The target is the nitrogen fixation protein NifT: MKVMIRRNAAGELSAYVPKKDLEEPIVSQEKPEMWGGTVTLANGWQLVLPEMAEGTTLPITVDARKLAGSDD

The starting antibody Fv, numbered sequentially along its heavy (H:) and light (L:) chains, is: VH: EVQLVQSGAEVKKPGESLKISCKGSGYDFTKFFIAWVRQMPGKGLEWMGMIYPGYLYTRYSPSFQGQVTISADKSITTAYLQWSSLKASDTAMYYCARLLLLVTELEMYWGQGTLVTVSS VL: DIVMTQTPLSSPVTLGQPASISCRSSQSLVVLIGINLLSWLQQRPGQPPRLLIYKASDRFSGVPDRFSGSGAGTDFTLKISRVEAEDVGVYYCMQTKKFPFTFGGGTKVEIK

Predicted starting complex, target first:
């Protein structure tokens, strides 16, 4: 699914899912730089993010896969 | 040194309100989910919902949505479970648990439980 | 909801003998190759639950190595290689793949 990774005005990481009109803070990360690892959102969704080039700047829209935490 | 200390046992009547607490210590309260779990007498465990205190985001299991309120106060590192009008069927042990929730890792630390007895 | 079914309901065991507990989920718990979001909890008499195993087979901090988890997909097993008196209690499987998170009905381990 398409996910926009961005920072808010307070500098906090968030994930915006346009298809759901949903924006949630990223609250846990498998990897310190997030890319190529899993993340958990404040709503309990767990995603895997793609590998990205070093120095990738935000905001950026990527293809992420939802692994867990949905109720669909 | 991670500790979750819950408020004491409660004996209530149907229709009364109640707010029970779960105080976290020994860690950054704003960086972990707090979950609430119900255990009815002689029964198994039921997931009620969770809160991320850093953003005060809450998520309820469908059967508890609208039945309870989960909240937190970051200034005193305390999470709450609250009823506006208790029923006899609310008689249970209630646990809080601190979660680190990742696909590759799970951590859980549990409070001691709060026994709530609701009798007519 | 993902339904979690445990067997047996009760497992009386002689001290020092193995115990084996089964958990089946109504849906696959695989999220990545080799990663299943299945955990095992222990609840000793009069105590809160504690986490034993996560990701089907990883022991949580402080859990003795006589506890082991195995399985994948919908079929999971918790084993205690040699039951000790402190292992008496109720064991629950729990899934964290889909919300709401759900528990198995529990298996009581007791000394006979």
């Amino acid at each position: 699914m398409k996910v926009m990774i961005r920072r808010n005005a307070a500098g906090e990481l968030s994930a915006y899912v346009p298809k759901k009109d949903l924006e949630e803070p990223i609250v846990s990360q498998e990897k310190p730089e997030m890319w190529g690892g899993t993340v958990t959102l404040a709503n309990g969704w767990q995603l895997v993010l793609p590998e990205m080039a070093e120095g990738t700047t935000l905001p950026i829209t990527v293809d992420a896969r939802k692994l867990a935490g949905s109720d669909d | 040194e991670v500790q979750l200390v819950q408020s004491g046992a409660e004996v209530k009547k149907p229709g009364e309100s109640l707010k029970i607490s779960c105080k976290g210590s020994g860690y950054d309260f704003t960086k972990f989910f707090i979950a609430w779990v119900r255990q009815m007498p002689g029964k198994g465990l039921e997931w009620m919902g969770m809160i991320y205190p850093g953003y005060l985001y809450t998520r309820y299991s469908p059967s508890f949505q609208g039945q309870v309120t989960i909240s937190a106060d970051k200034s005193i590192t305390t999470a709450y479970l609250q009823w506006s009008s208790l029923k006899a069927s609310d008689t249970a042990m209630y646990y809080c648990a601190r979660l680190l929730l990742l696909v590759t890792e799970l951590e859980m630390y549990w409070g001691q439980g709060t026994l709530v007895t609701v009798s007519s | 909801d993902i339904v979690m079914t445990q067997t047996p309901l009760s497992s009386p065991v002689t001290l020092g003998q193995p115990a084996s507990i089964s958990c089946r989920s109504s849906q696959s718990l695989v999220v990545l190759i080799g990663i299943n979001l299945l955990s095992w909890l222990q609840q000793r008499p009069g105590q809160p639950p504690r986490l034993l195993i996560y990701k089907a087979s990883d022991r949580f901090s402080g859990v003795p190595d006589r506890f082991s988890g195995s399985g994948a997909g919908t079929d999971f097993t918790l084993k205690i290689s040699r039951v000790e008196a402190e292992d008496v209690g109720v064991y629950y499987c729990m899934q964290t793949k889909k919300f709401p998170f759900t528990f198995g009905g529990g298996t009581k381990v007791e000394i006979k």

All structures and outcomes here are computed predictions, and no binding has been measured.

Q: What does L:L32→W do to the starting design?

A: It is predicted to weaken binding. L:L32, in CDR-L1, rests against L67 of the target (whose residues carry no prefix). Tryptophan keeps that contact and also reaches V48 and R65, but H:V103 loses touch with T38. The bulky ring may gain its extra surface by disturbing the fit nearby. The starting sequence remains the working design, on which the next mutant is built.

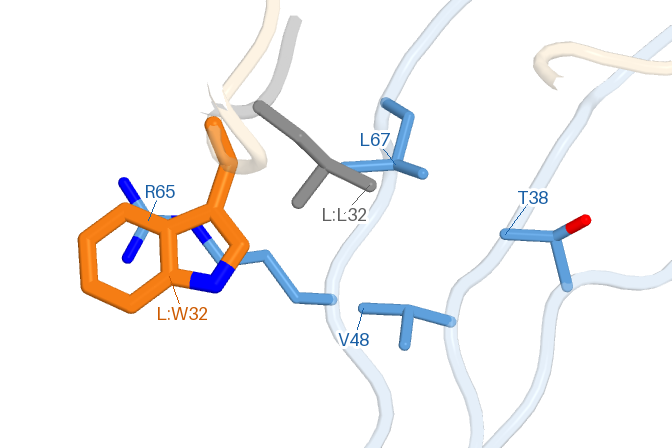
L:L32→W near T38, V48, R65 and L67, with the old side chain in gray, the new one in orange and target residues in blue. Only one of the repeated predictions is pictured each time, with dashes for its possible hydrogen bonds; the text goes by what most predictions agree on, which may be fewer bonds.

Q: How does the double mutant H:Y52→F/H:L101→V fare?

A: It underperforms badly in silico. In the working design, H:Y52 of CDR-H2 lies against V27, and the backbone of H:L101 in CDR-H3 hydrogen bonds to T40. The mutant cannot be placed reliably on the target, so its contacts are unknown. One replacement removes a hydroxyl, the other puts a shorter, beta-branched side chain on a bonded stretch of backbone, and either could be responsible.

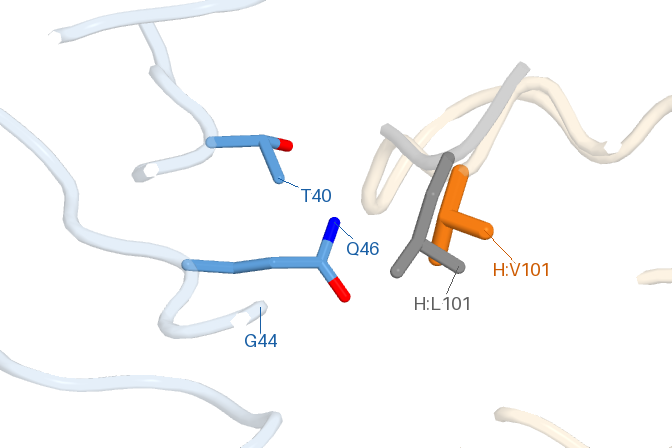
H:L101→V, shown with target residues T40, G44 and Q46.

Q: What happens with H:L101→D alone?

A: Computed binding goes down sharply. Aspartate hydrogen bonds to Q46, but the backbone bond to T40 is gone. Its neighbors rearrange too: H:L102 leaves S28 and Q29 for a backbone bond to Q46, and H:F33 trades V27 for G44. A charged group in place of leucine seems to pull the loop out of its seat, and the new contacts do not compensate.

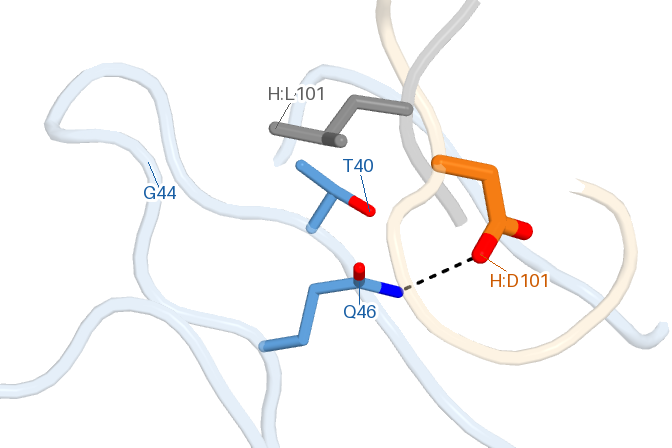
H:L101→D beside the target's T40, G44 and Q46.

Q: And L:F99→Q, in CDR-L3?

A: This replacement is predicted to strengthen binding. Phenylalanine engages the target through its backbone, bonded to that of S70. Glutamine hydrogen bonds to the backbone of N43, pairs its own backbone with that of G69, and nestles against G69 and S70. Meanwhile H:R59 exchanges its bonds to N43 and G69 for one to S70, and H:F33 slips off T40. An amide probably suits these exposed backbone groups better than a ring with no polar atoms. The mutant becomes the working design.

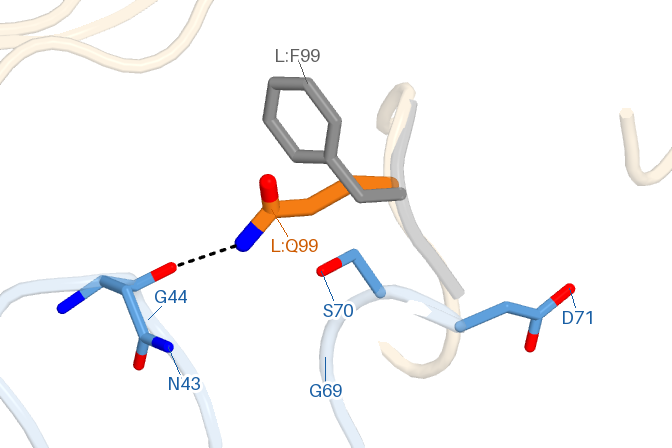
L:F99→Q among target residues N43, G44, G69, S70 and D71.

Q: What is the effect of H:R59→L, in CDR-H2?

A: Computed binding is essentially unchanged. Arginine touches N43, hydrogen bonds to S70 and forms a salt bridge with D72, whereas leucine retains only the N43 contact. Those polar links to the target's tail apparently add little, perhaps because water competes for them. The working design keeps its arginine.

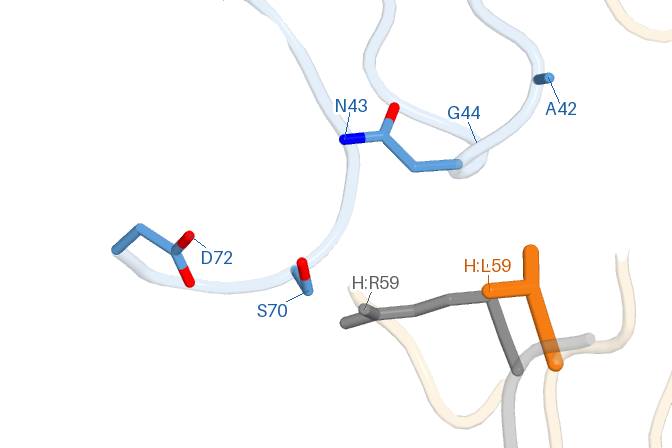
H:R59→L with A42, N43, G44, S70 and D72 of the target.

Q: How does H:L101→D behave now that L:Q99 is present?

A: Again the modelled interaction gets much weaker. Leucine supports the backbone bond to T40, while this time the aspartate mutant has no dependable docked arrangement. The same result in two backgrounds suggests that this site tolerates a carboxylate poorly, plausibly because stripping water from a charge is costly.

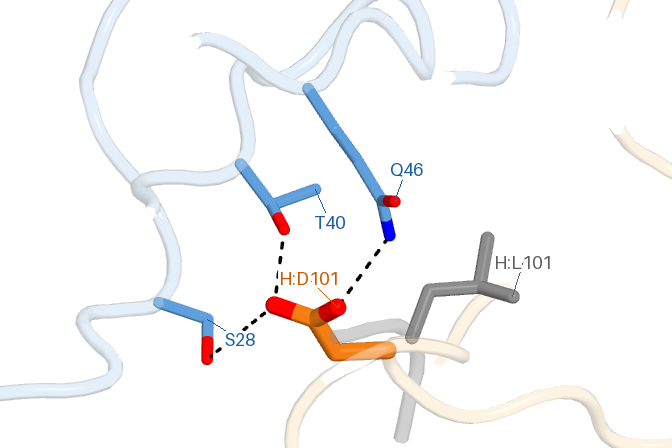
H:L101→D near target residues S28, T40 and Q46.

Q: Back in CDR-L1, what comes of L:L32→N?

A: It is disfavored by the calculation. Asparagine abandons L67 for R65, leaving L:I33 to cover L67. Further off, L:Q99 loses its backbone bond with G69 and its contact with S70, and H:R59 also lets go of S70. A small polar amide is likely a poorer partner than leucine for the greasy L67 side chain.

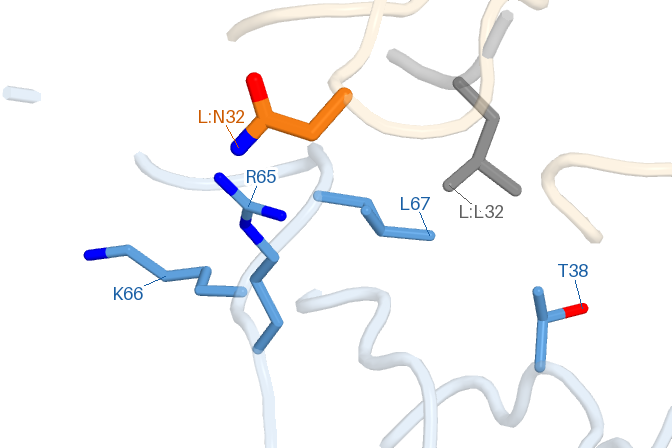
L:L32→N alongside the target's T38, R65, K66 and L67.

Q: What about H:Y55→F/L:V31→W?

A: The pair is predicted to weaken binding greatly. H:Y55, in CDR-H2, lies across E12, P25 and V27 and hydrogen bonds to E12, while L:V31, in CDR-L1, touches L67. Phenylalanine lacks the bonding hydroxyl, and tryptophan may be too large for the valine's place. With no trustworthy model of the mutant complex, neither explanation can be singled out.

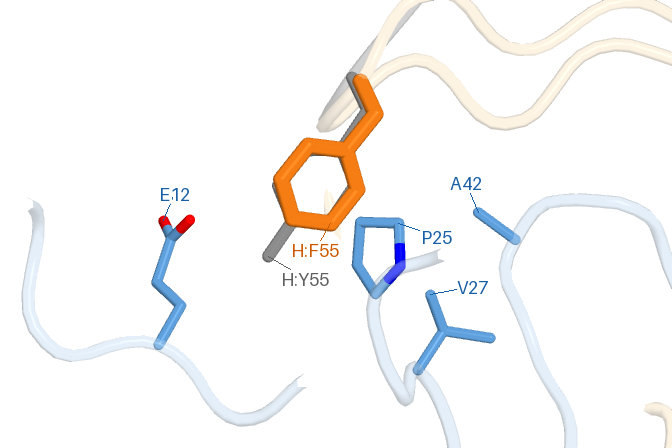
H:Y55→F overlaid on the working design's pose, with target residues E12, P25, V27 and A42.

Q: Where does H:Y55→N/L:Q99→S lead?

A: Computed binding falls a long way, and the mutant's position on the target is uncertain. Both side chains shrink. Asparagine would offer P25 and V27 much less surface than tyrosine does, and serine may be too short to reach the N43 backbone as glutamine can. How the loss divides between them is unknown.

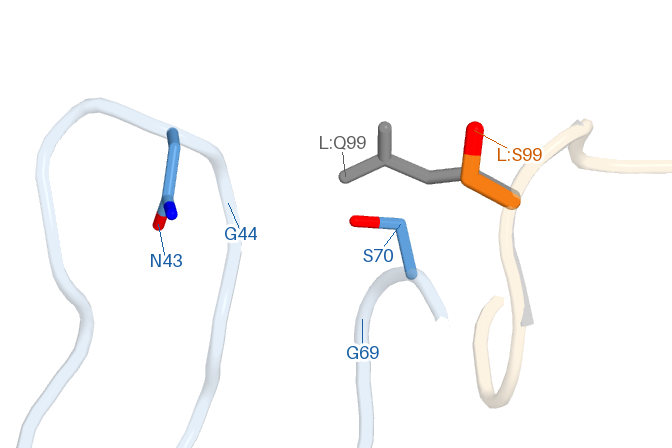
L:Q99→S superimposed on the working design's pose, near the target's N43, G44, G69 and S70.

Q: How do the adjacent replacements L:V31→I/L:L32→T compare with the working design?

A: Together they underperform in silico. Isoleucine touches L67 just as valine does, but threonine gives up L67 to hydrogen bond with R65. As with asparagine there, L:I33 moves onto L67 and the bonds around G69 and S70 are reshuffled. The resemblance points toward the loss of L:L32, although the isoleucine may contribute.

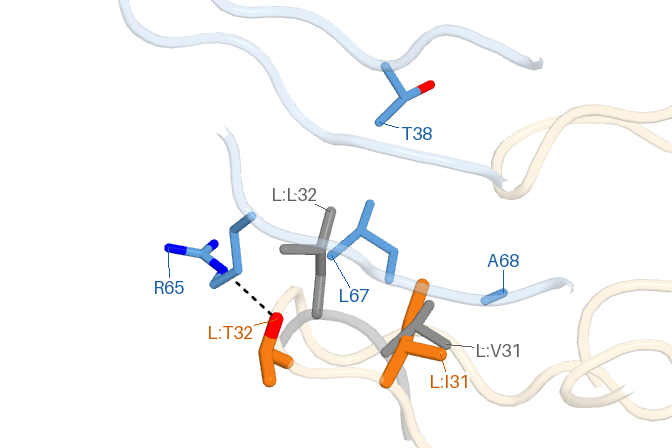
L:V31→I/L:L32→T facing target residues T38, R65, L67 and A68.

Q: What does H:L100→F/H:T104→V do in CDR-H3?

A: The modelled interaction gets stronger. Leucine only grazes S28, whereas phenylalanine settles against it, and valine holds the contact that threonine makes with E30. Between them, H:L101 gains a backbone hydrogen bond to S28 and H:L102 reaches V39. The loop appears to sit more snugly on the target's strands, though neither replacement can be credited alone. Both are carried into the working design.

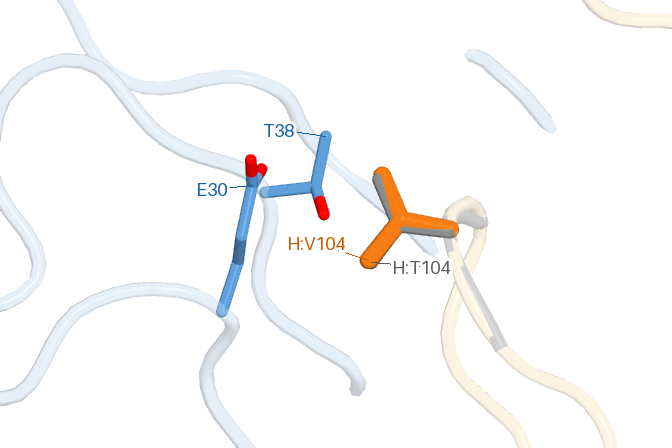
H:T104→V next to E30 and T38 of the target.

Q: How does the calculation judge H:Y55→I/H:V103→L?

A: It strongly disfavors this mutant. Leucine in CDR-H3 meets the same T38, Q46 and L67 as valine. Isoleucine, however, touches P25 and A42, dropping the tyrosine's hold on V27 and E12, hydrogen bond included, and H:Y57 comes away from E24 and P25. The visible disruption centers on CDR-H2, which suggests the missing tyrosine matters, without clearing the other replacement.

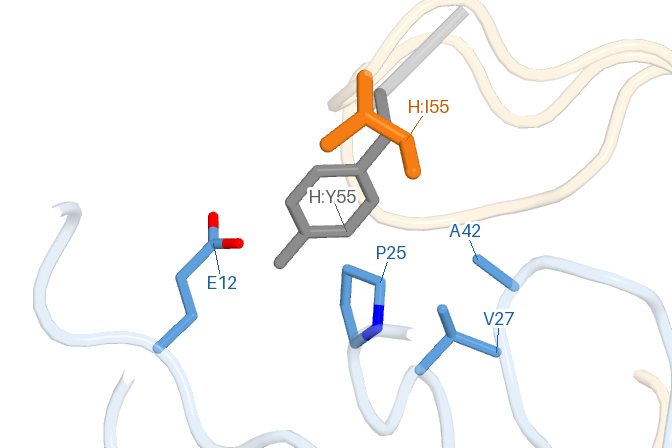
H:Y55→I against target residues E12, P25, V27 and A42.

Q: What follows from H:Y57→R/L:F101→Y?

A: Computed binding goes up. In CDR-H2, tyrosine leans on E24, P25 and A42, while arginine keeps A42 and forms a salt bridge with E24. In CDR-L3, phenylalanine has no lasting target contact, and the new tyrosine just brushes G44. Pairing a positive charge with the acidic E24 is the likelier source of the gain, but the replacements are not tested separately. The working design takes both.

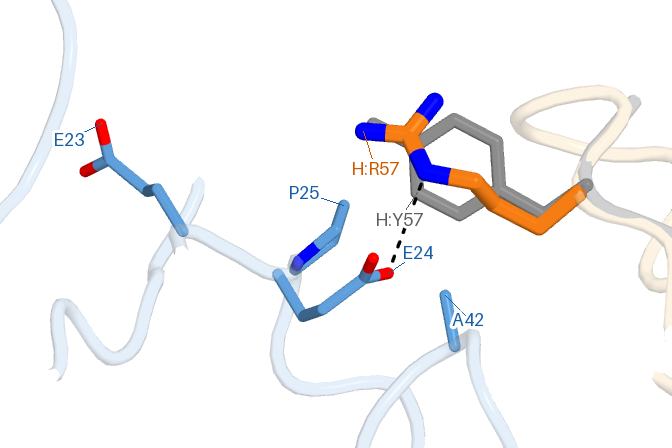
H:Y57→R with the target's E23, E24, P25 and A42.

Q: And H:F33→Y/L:L37→T?

A: The modelled interaction becomes far weaker. H:F33, in CDR-H1, sits on a largely nonpolar patch formed by V27, T40 and A42, while L:L37, in CDR-L1, only skims Q46 and A68. An added hydroxyl might crowd that patch, or threonine might alter the light chain loop. No reliable complex emerges to distinguish these possibilities.

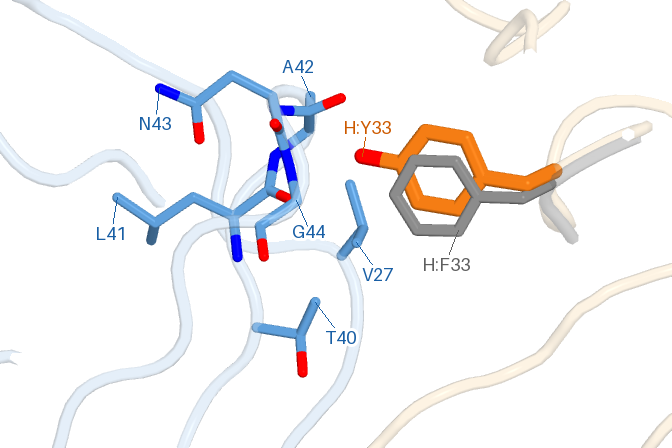
H:F33→Y placed on the working design's pose, amid target residues V27, T40, L41, A42, N43 and G44.

Q: What happens when CDR-L3 receives L:T96→R/L:K98→R?

A: The mutant performs about as well in silico as the working design. L:R96 hydrogen bonds to Q46, which threonine scarcely reaches, and L:R98 preserves the lysine's salt bridge with D71 while also resting against it. The cost of ordering long, flexible side chains may cancel these additions. Neither replacement is kept.

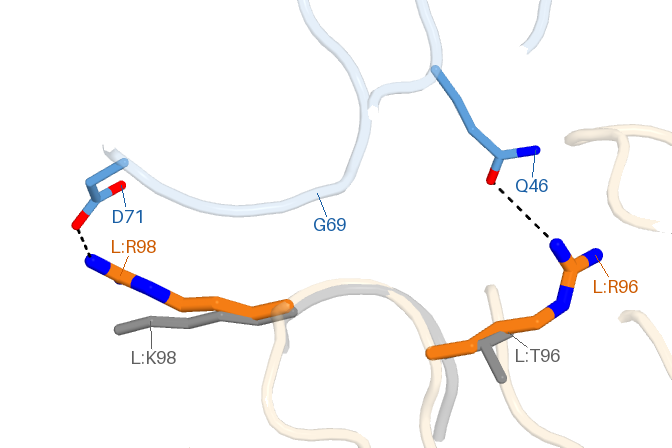
L:T96→R/L:K98→R near Q46, G69 and D71 of the target.

Q: How does H:Y55→K fare by itself?

A: It is predicted to weaken binding. Lysine forms a salt bridge with E12 and still touches P25, but it loses V27. A matching charge seems insufficient to replace a broad ring that spans this whole patch, so the tyrosine stays.

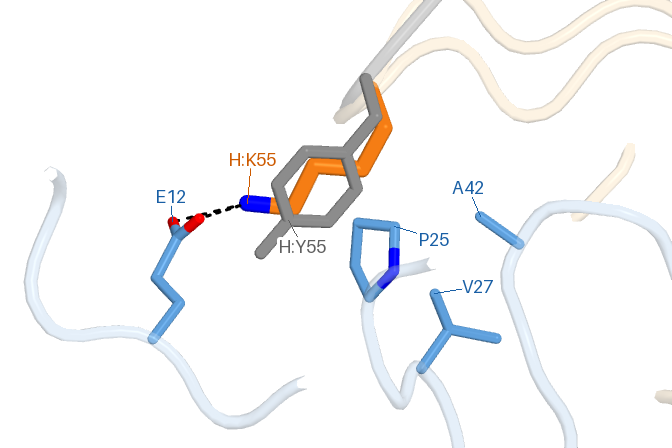
H:Y55→K beside target residues E12, P25, V27 and A42.

Q: Which design comes out best overall?

A: The one carrying H:Y57→R/H:L100→F/H:T104→V/L:F99→Q/L:F101→Y. It far outperforms the starting design in silico, and its interface is predicted with confidence.

Its sequence is: VH: EVQLVQSGAEVKKPGESLKISCKGSGYDFTKFFIAWVRQMPGKGLEWMGMIYPGYLRTRYSPSFQGQVTISADKSITTAYLQWSSLKASDTAMYYCARLFLLVVELEMYWGQGTLVTVSS VL: DIVMTQTPLSSPVTLGQPASISCRSSQSLVVLIGINLLSWLQQRPGQPPRLLIYKASDRFSGVPDRFSGSGAGTDFTLKISRVEAEDVGVYYCMQTKKQPYTFGGGTKVEIK

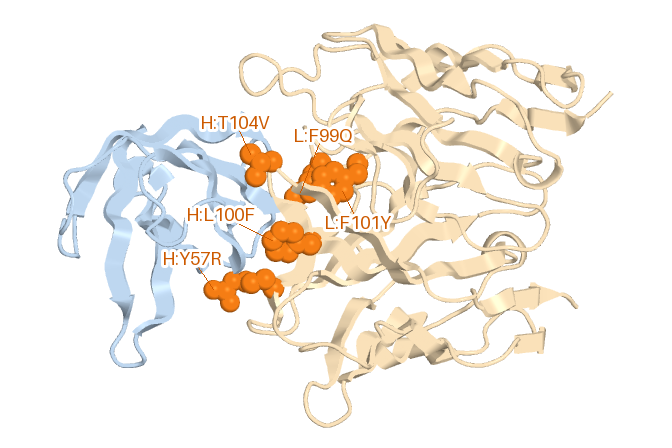
The whole final complex, with the target in pale blue, the binder in pale orange and side chains that differ from the start as orange spheres.

Q: What does this target want from a binder?

A: The predictions favor a nonpolar CDR-H3 lying along the target's strands. H:F100 meets S28, the H:L101 backbone bonds to S28 and T40, H:L102 and H:V104 cover the stretch through E30, and H:V103 touches T38, Q46 and L67. Aromatic rings at H:F33, H:Y52 and H:Y55 surround V27, and modestly sized aliphatic side chains at L:V31 and L:L32 cover L67.

Polar groups are favored at particular spots: an amide at L:Q99 for the N43 backbone and, probably, a positive charge at H:R57 for E24. L:K97 and L:K98 also hold the tail at G69 and D71, while the charge at H:R59 appears dispensable.

The calculations argue against aspartate at H:L101, a bulky or small polar residue at L:L32, and giving up H:Y55, though only lysine is tested there alone. A new hydrogen bond or salt bridge does not by itself raise predicted binding, especially when it displaces nonpolar packing on V27 or L67.